# Substitutions in a minibinder against an OGFr domain protein

The target was an opioid growth factor receptor (OGFr) conserved domain-containing protein from Gammaproteobacteria.

Target sequence: MHPINEFYLGLRKTTAFDCTLEDLWALPPSMIGVQYFYIEWLFPVDHASKWNRTVPTLHGDDLLFFQSNPEIQQKFLTSFDRIMHYFGIERVGNQVFADDTLKARGYWLKEVGHQEKKISRIMRSLAWCGQLELAKSLQALALELIVQKGHLKPNTLYIWQHLLDDLQDGLDNQAHPVHLMTP

Starting binder sequence: MRQSFSSISFKFFAYLVKQFRENLGDPEVLEDLRYYARRFLKAMRRSGEVSSKSIRRAERLYREIERILR

In silico complex, binder last:
């Protein structure tokens, strides 16, 4: 079984930092804000990290298993909710909303903080791993907040605008069209 | 139901060291590691839960990353 699928089913810990899924859900806010690499196990994507070649990636039958397993999908949404609370984002169904803290501060809308890279990874992982409608909602919210706050660099805006389009070809190559791409 | 900062800091510090050693030849990766090492060091100092020895180990990691990026 693929390491990410085992991890989400409670059958293993992360490789390098020896944490369960529940350990990552319990991360204190001070750790969430100052580290990145917990995201790589919570929010798998289609490509390896440039600087961390041991991070698991999902493809083929392993991706299909992740996308179609109800327990994994429920836990994946729990991961989303726990981490996004730090960013001031709440979820109802497939839709996300900014809370009052995010509206007031908007700090992750600035590239200097490196927090926007976490948002980009999460958005990509949602789309890749079976939560495309939630990914679209997150994209729309992020783009709306950039317009309202008016201070992000063009590079982040470009990345968010095109992220889901850039991913679509990869999804078509991995998944059977009937069960993975239908809303 | 949060973990204390100290209960996870040893795991994450070991991971940062591993990533540094595996990426010595990649300045772009080392720039990201410098950023995260600096923020982690700052959080360790503020927490009050981490020994001076552990803080000094993190300081050495940060300085070593900076030395290579010069």
């Amino acid at each position: 079984m693929h390491p990410i699928n085992e991890f989400y089913l409670g059958l293993r810990k992360t490789t390098a930092f020896d944490c369960t899924l529940e350990d990552l859900w319990a991360l204190p806010p001070s750790m969430i804000g100052v580290q990145y690499f917990y995201i790589e196990w919570l929010f798998p994507v289609d490509h390896a990290s440039k600087w961390n070649r041991t991070v698991p990636t999902l493809h083929g039958d392993d991706l299909l298993f992740f996308q179609s397993n109800p327990e994994i999908q429920q836990k994946f949404l729990t991961s989303f909710d726990r981490i996004m609370h730090y960013f001031g984002i709440e979820r109802v169904g497939n839709q996300v909303f900014a809370d009052d803290t995010l509206k007031a501060r908007g700090y992750w809308l600035k590239e200097v903080g490196h927090q926007e890279k976490k948002i980009s990874r999460i958005m990509r992982s949602l789309a890749w791993c079976g939560q495309l409608e939630l990914a679209k909602s997150l994209q729309a919210l992020a783009l709306e907040l950039i317009v309202q706050k008016g201070h992000l660099k063009p590079n982040t805006l470009y990345i968010w605008q095109h992220l889901l389009d850039d991913l679509q070809d990869g999804l078509d190559n991995q998944a059977h069209p009937v069960h993975l791409m239908t809303p | 139901m949060r973990q204390s900062f100290s209960s996870i800091s040893f795991k994450f510090f070991a991971y940062l060291v591993k990533q540094f050693r595996e990426n010595l030849g990649d300045p772009e990766v080392l720039e990201d590691l410098r950023y995260y090492a600096r923020r982690f060091l700052k959080a360790m100092r503020r927490s009050g839960e981490v020994s001076s020895k552990s803080i000094r180990r993190a300081e050495r990691l940060y300085r070593e990353i900076e030395r290579i990026l010069r």

All structures and outcomes here were predicted by a model, and binding was never measured.

## Design 1: isoleucine 8 to valine, glutamine 19 to leucine, serine 47 to glutamate

Together, these binder substitutions gave a predicted gain. Val8 kept isoleucine's packing against target Leu27 and Met31. Further along helix 1, Leu19 retained target Trp51 and Asn52 and added Phe37, plausibly a good partner for a nonpolar side chain. Loop residue Glu47 only grazed target Ser30. No substitution could be credited alone, and all were kept in the parent, the running best on which the next design was built.

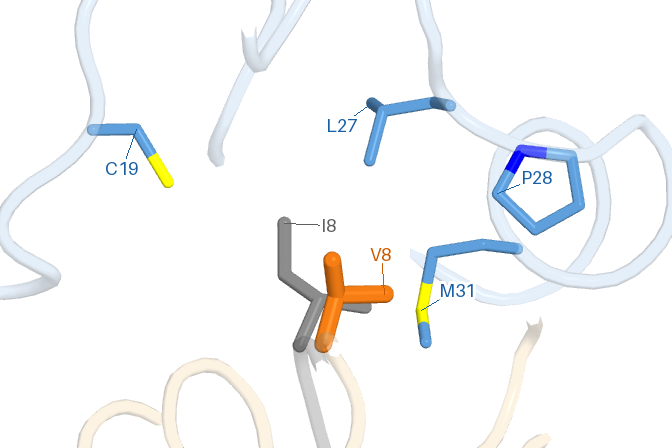
Isoleucine 8 to valine, with the old side chain gray, the new one orange, and target Cys19, Leu27, Pro28 and Met31 blue. Only one of the repeated predictions is pictured each time, with dashes for its possible hydrogen bonds; only those that persist from model to model count as bonds in the text.

## Design 2: phenylalanine 5 to leucine

The modelled interaction got much weaker. In helix 1, Phe5 had rested against target Ser30 and Met31; with leucine, the binder could not be placed reliably. This particular parent may have depended on the ring's broad surface, and it kept Phe5.

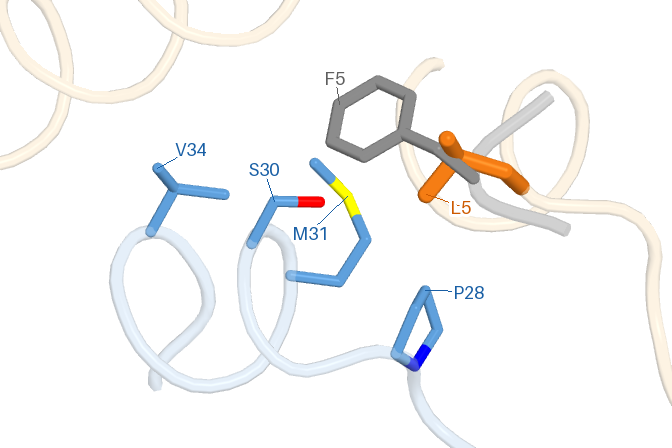
Phenylalanine 5 to leucine beside target Pro28, Ser30, Met31 and Val34.

## Design 3: leucine 16 to isoleucine, aspartate 32 to glutamate, phenylalanine 40 to leucine

A large predicted loss followed, and the parent stood. Binder position 16 lost its packing against target Phe37. In helix 2, Asp32 had formed salt bridges with target Lys50 and Lys117 and touched Trp51 and His114, whereas the longer Glu32 held only Lys117. Leu40 kept target Met31 and added Val34. Each substitution preserved charge, so altered shape was the likelier cause.

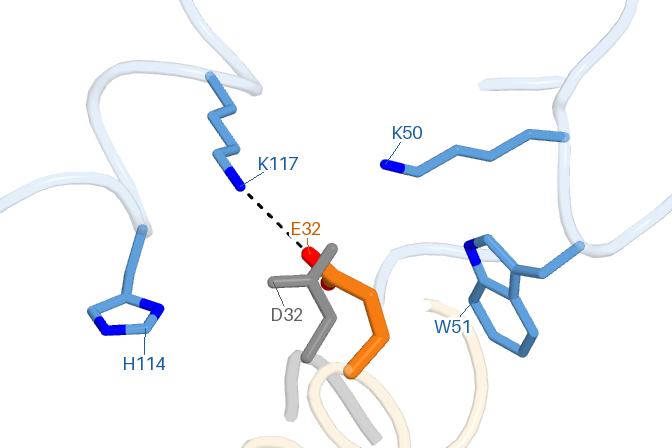
Aspartate 32 to glutamate among target Lys50, Trp51, His114 and Lys117.

## Design 4: valine 8 to isoleucine, aspartate 32 to threonine, glutamate 47 to aspartate

This design was expected to be a much weaker binder and was dropped. It had no dependable pose to inspect. Threonine removed the charge that had paired with target Lys50 and Lys117, a possible cause that could not be separated from the other substitutions.

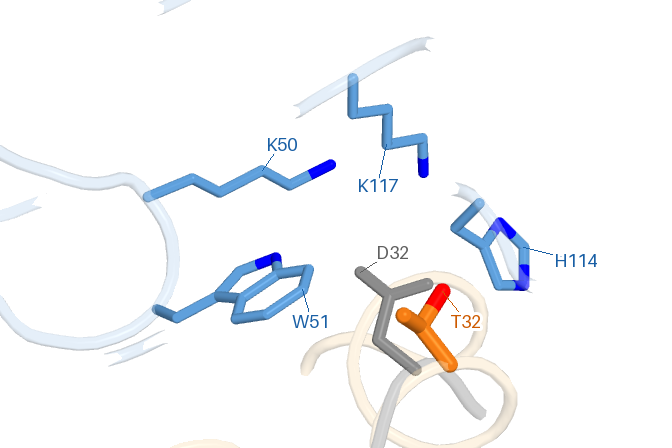
Aspartate 32 to threonine with target Lys50, Trp51, His114 and Lys117.

## Design 5: arginine 2 to leucine, phenylalanine 5 to histidine, leucine 16 to isoleucine

The predicted loss was large, leaving the parent unchanged. Binder Arg2 had lain against target Pro28 and Pro29, Phe5 against Ser30 and Met31, and Leu16 against Phe37. The more polar histidine may have suited Met31 poorly, but the new placement was too uncertain to tell.

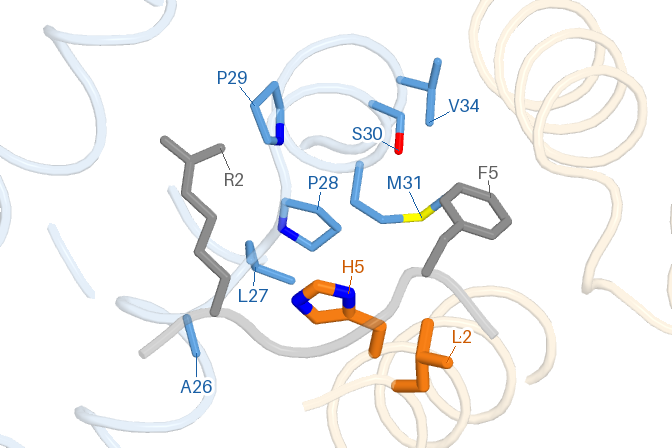
Phenylalanine 5 to histidine and arginine 2 to leucine near target Pro28, Pro29, Ser30 and Met31.

## Design 6: phenylalanine 12 to glutamate

This substitution made the modelled interaction far weaker and was discarded. Phe12, in helix 1, had nestled among target Phe17, Leu27, Met31 and Gln35. With glutamate, no convincing arrangement emerged, probably because burying a charge in that largely hydrophobic patch was costly.

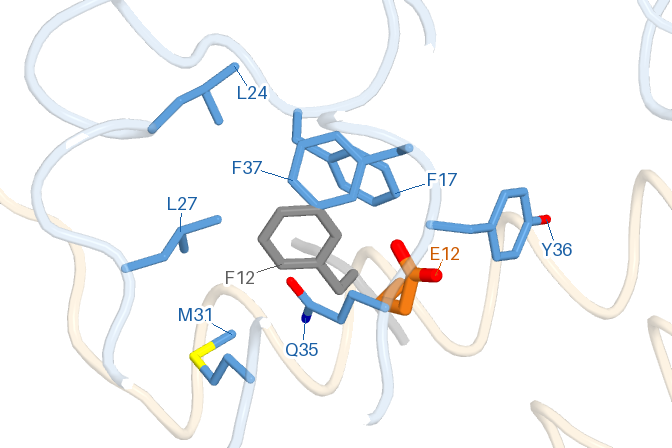
Phenylalanine 12 to glutamate amid target Phe17, Leu27, Met31 and Gln35.

## Design 7: phenylalanine 12 to leucine, leucine 16 to isoleucine, leucine 30 to alanine

Expected to be a stronger binder, this design became the parent. Leu12 kept target Phe17 and Leu27 while releasing Met31 and Gln35, so a smaller hydrophobic residue could serve here. Ile16 reached target Gln35 as well as Phe37, perhaps complementing its smaller neighbour. Position 30 had no persistent target contact before or after. Elsewhere, binder Gln3 moved its hydrogen bonds from the backbone of target Asp23 and Ala26 to the Asp18 backbone and Asp23 side chain. The gain could be assigned only to the combination.

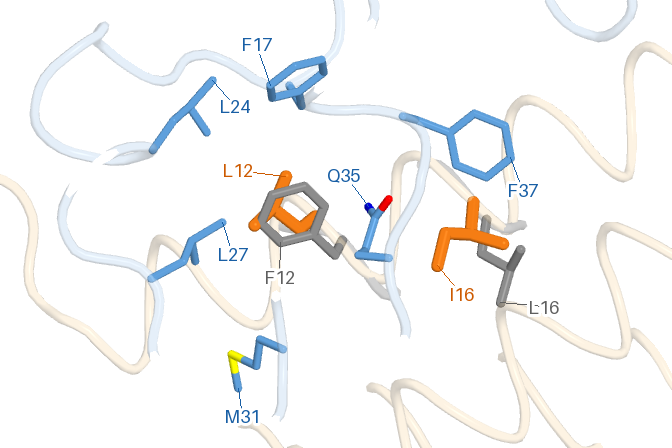
Phenylalanine 12 to leucine and leucine 16 to isoleucine with target Phe17, Leu27, Met31, Gln35 and Phe37.

## Design 8: glutamine 3 to tyrosine, isoleucine 16 to serine, leucine 19 to methionine

The modelled interaction weakened sharply, so none was kept. Tyr3 lost glutamine's hydrogen bonds to target Asp18 and Asp23. The small, polar Ser16 still touched target Phe37 but not Gln35, while Met19 kept leucine's partners. The binder also shifted, and its Lys11 lost a salt bridge to target Asp18, suggesting that helix 1 had loosened.

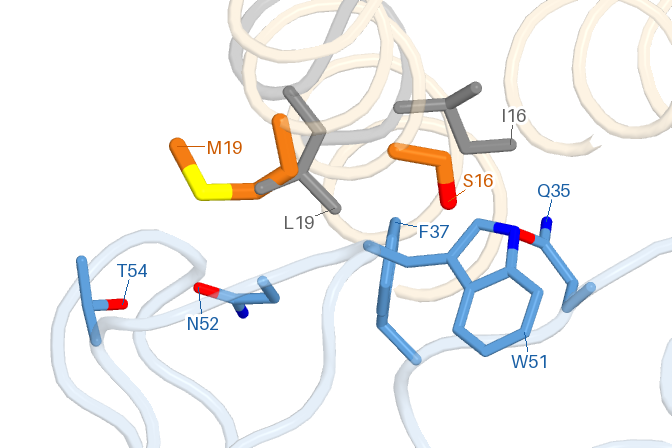
Leucine 19 to methionine and isoleucine 16 to serine near target Gln35, Phe37 and Asn52.

## Design 9: lysine 11 to arginine, leucine 19 to serine, glutamate 47 to aspartate

The result was a large predicted loss, and the parent stayed. Arg11 traded the salt bridge with target Asp18 for hydrogen bonds to the backbone of Phe17 and Asp18. Ser19 kept target Phe37 but lost Asn52. The shorter Asp47 touched target Met31, giving up Pro28 and the hydrogen bond that Glu47 made to Ser30 in this parent. Any of these could have contributed.

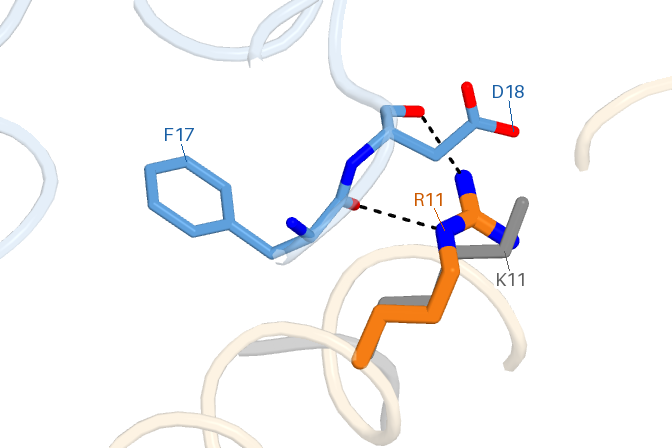
Lysine 11 to arginine beside target Phe17 and Asp18.

## Design 10: phenylalanine 40 to leucine

This design was expected to be a weaker binder and was set aside. From helix 2, Phe40 had covered target Met31, Val34 and Gln35. Leucine missed Val34, and helix 1 contacts rearranged, with binder Ile16 losing target Gln35. The larger ring probably filled this surface better.

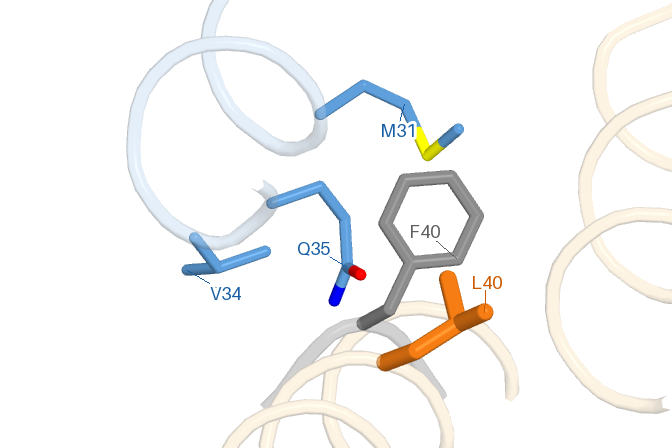
Phenylalanine 40 to leucine with target Met31, Val34 and Gln35.

## Design 11: arginine 2 to asparagine, glutamate 28 to glutamine, alanine 43 to proline

A large predicted loss ruled this combination out. The original residues had only brushed the target, and the new design had no trustworthy placement, so contacts did not explain the result. Proline lacks a backbone amide hydrogen and may have distorted helix 2 near target Met31 and Val34.

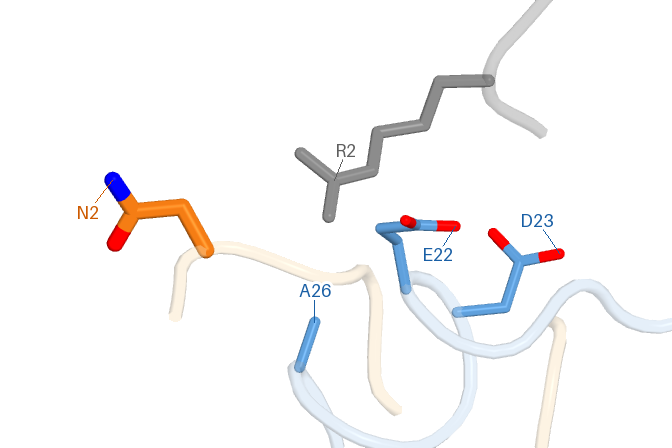
Arginine 2 to asparagine, overlaid on the parent's pose, near target Glu22, Asp23 and Ala26.

## Design 12: phenylalanine 5 to leucine

The modelled interaction got stronger, making this the parent. Leu5 kept phenylalanine's contacts with target Pro28 and Met31, while binder Val8 gained target Cys19 and Lys11 gained target Phe17. The same substitution had caused a large predicted loss in design 2. The changes since adopted at positions 12, 16 and 30 may have seated helix 1 in a way that favored the smaller residue.

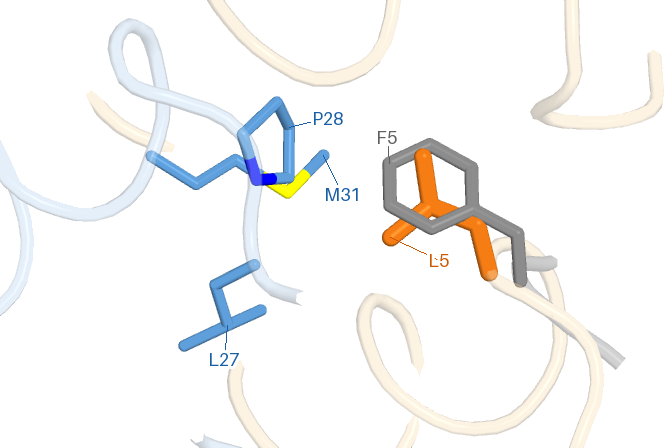
Phenylalanine 5 to leucine beside target Leu27, Pro28 and Met31.

## Design 13: methionine 1 to serine

Predicted binding was essentially unchanged, and Met1 stayed. Neither residue made a lasting target contact from the binder's N-terminus, which likely explained the indifference.

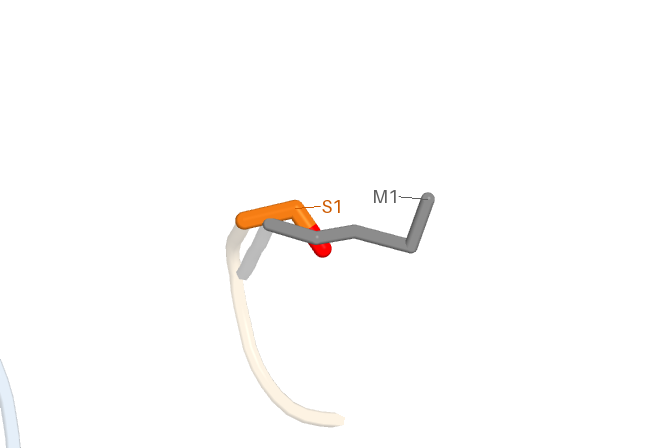
Methionine 1 to serine, with no target residue near enough to draw.

## Design 14: lysine 11 to asparagine, tyrosine 15 to glutamate, tyrosine 36 to aspartate

These brought a predicted loss and were not retained. Neutral Asn11 lost the salt bridge to target Asp18, though it hydrogen-bonded to the Phe17 backbone. Glu15 kept target Phe17 and Phe37 but lost Ala16 and the hydrogen bond to Asn52. Binder Tyr36 had packed against target Tyr36, Phe37, Trp51 and His114, whereas aspartate merely skimmed the surface. Carboxylates were probably poor replacements for rings among these aromatic residues.

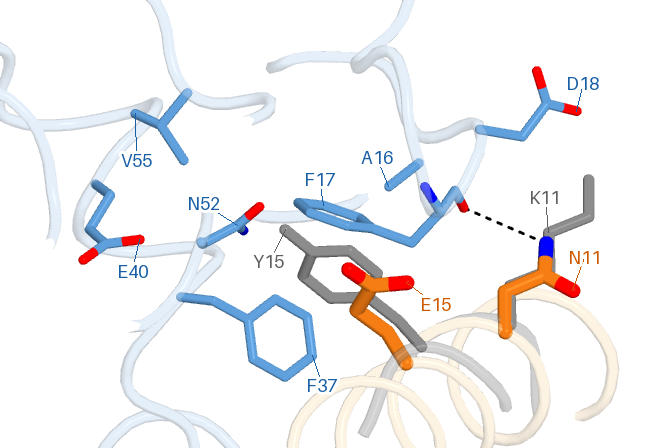
Tyrosine 15 to glutamate and lysine 11 to asparagine with target Phe17, Asp18, Phe37 and Asn52.

## Design 15: lysine 53 to glutamate

The modelled interaction stayed about level, so the parent was retained. Position 53, in helix 3, engaged no target residue steadily with either charge.

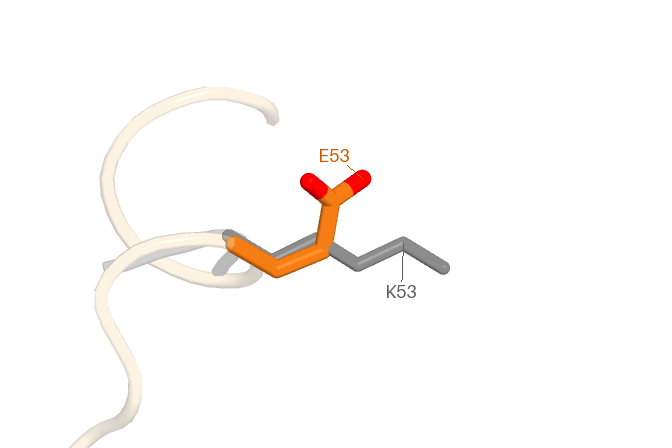
Lysine 53 to glutamate, with no target residue close enough to show.

## Design 16: valine 29 to phenylalanine, tyrosine 36 to histidine, arginine 39 to tyrosine

This design was expected to bind about as well as the parent and did not replace it. Along helix 2, Phe29 kept target Trp51 and added Lys50, and Tyr39 stayed against target Val34. His36 kept target Trp51 and gained Gly113 but lost the other aromatic partners. Binder Asp26 gained a salt bridge to target Lys50, while Asn23 lost its hydrogen bond to target Trp51. These changes may have cancelled out.

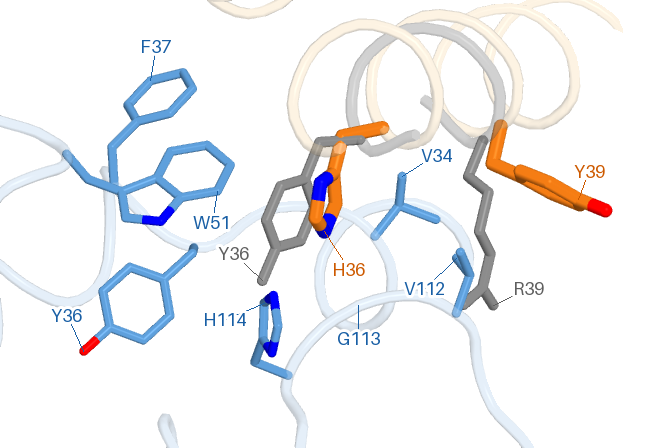
Tyrosine 36 to histidine and arginine 39 to tyrosine near target Val34, Trp51, Gly113 and His114.

## The final design and what the target wants

Design 12 was the best overall and was expected to be a much stronger binder than the start. It carried the new residues Leu5, Val8, Leu12, Ile16, Leu19, Ala30 and Glu47.

Final binder sequence: MRQSLSSVSFKLFAYIVKLFRENLGDPEVAEDLRYYARRFLKAMRREGEVSSKSIRRAERLYREIERILR

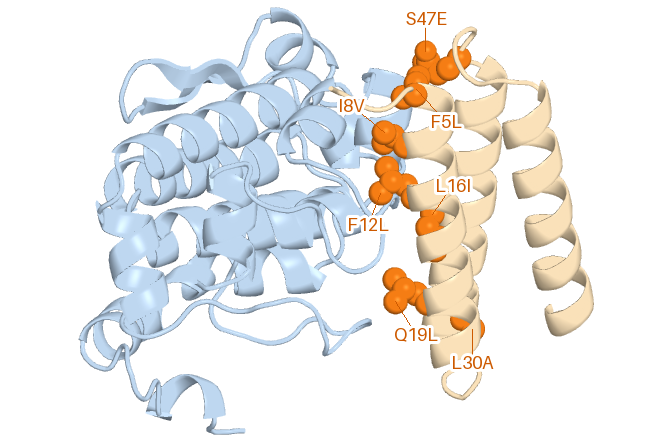
The final complex, with the target pale blue, the binder pale orange and side chains that differ from the start as orange spheres.

The predictions favored a hydrophobic face on helix 1, with aliphatic residues at positions 5, 8, 12, 16 and 19 covering the region around target Phe17, Leu27, Met31 and Phe37. Whether position 5 preferred leucine or phenylalanine depended on the parent. Phenylalanine was favored over leucine at position 40. Combined substitutions suggested, less firmly, keeping rings at 15 and 36, along with Gln3, Lys11 and Glu47 for polar contacts with target Asp18, Asp23 and Ser30.

The clearest thing to avoid was a negative charge at position 12. Combinations containing serine at 16 or 19, a replacement for Asp32, or proline at 43 also gave large predicted losses, although none of these was tested alone.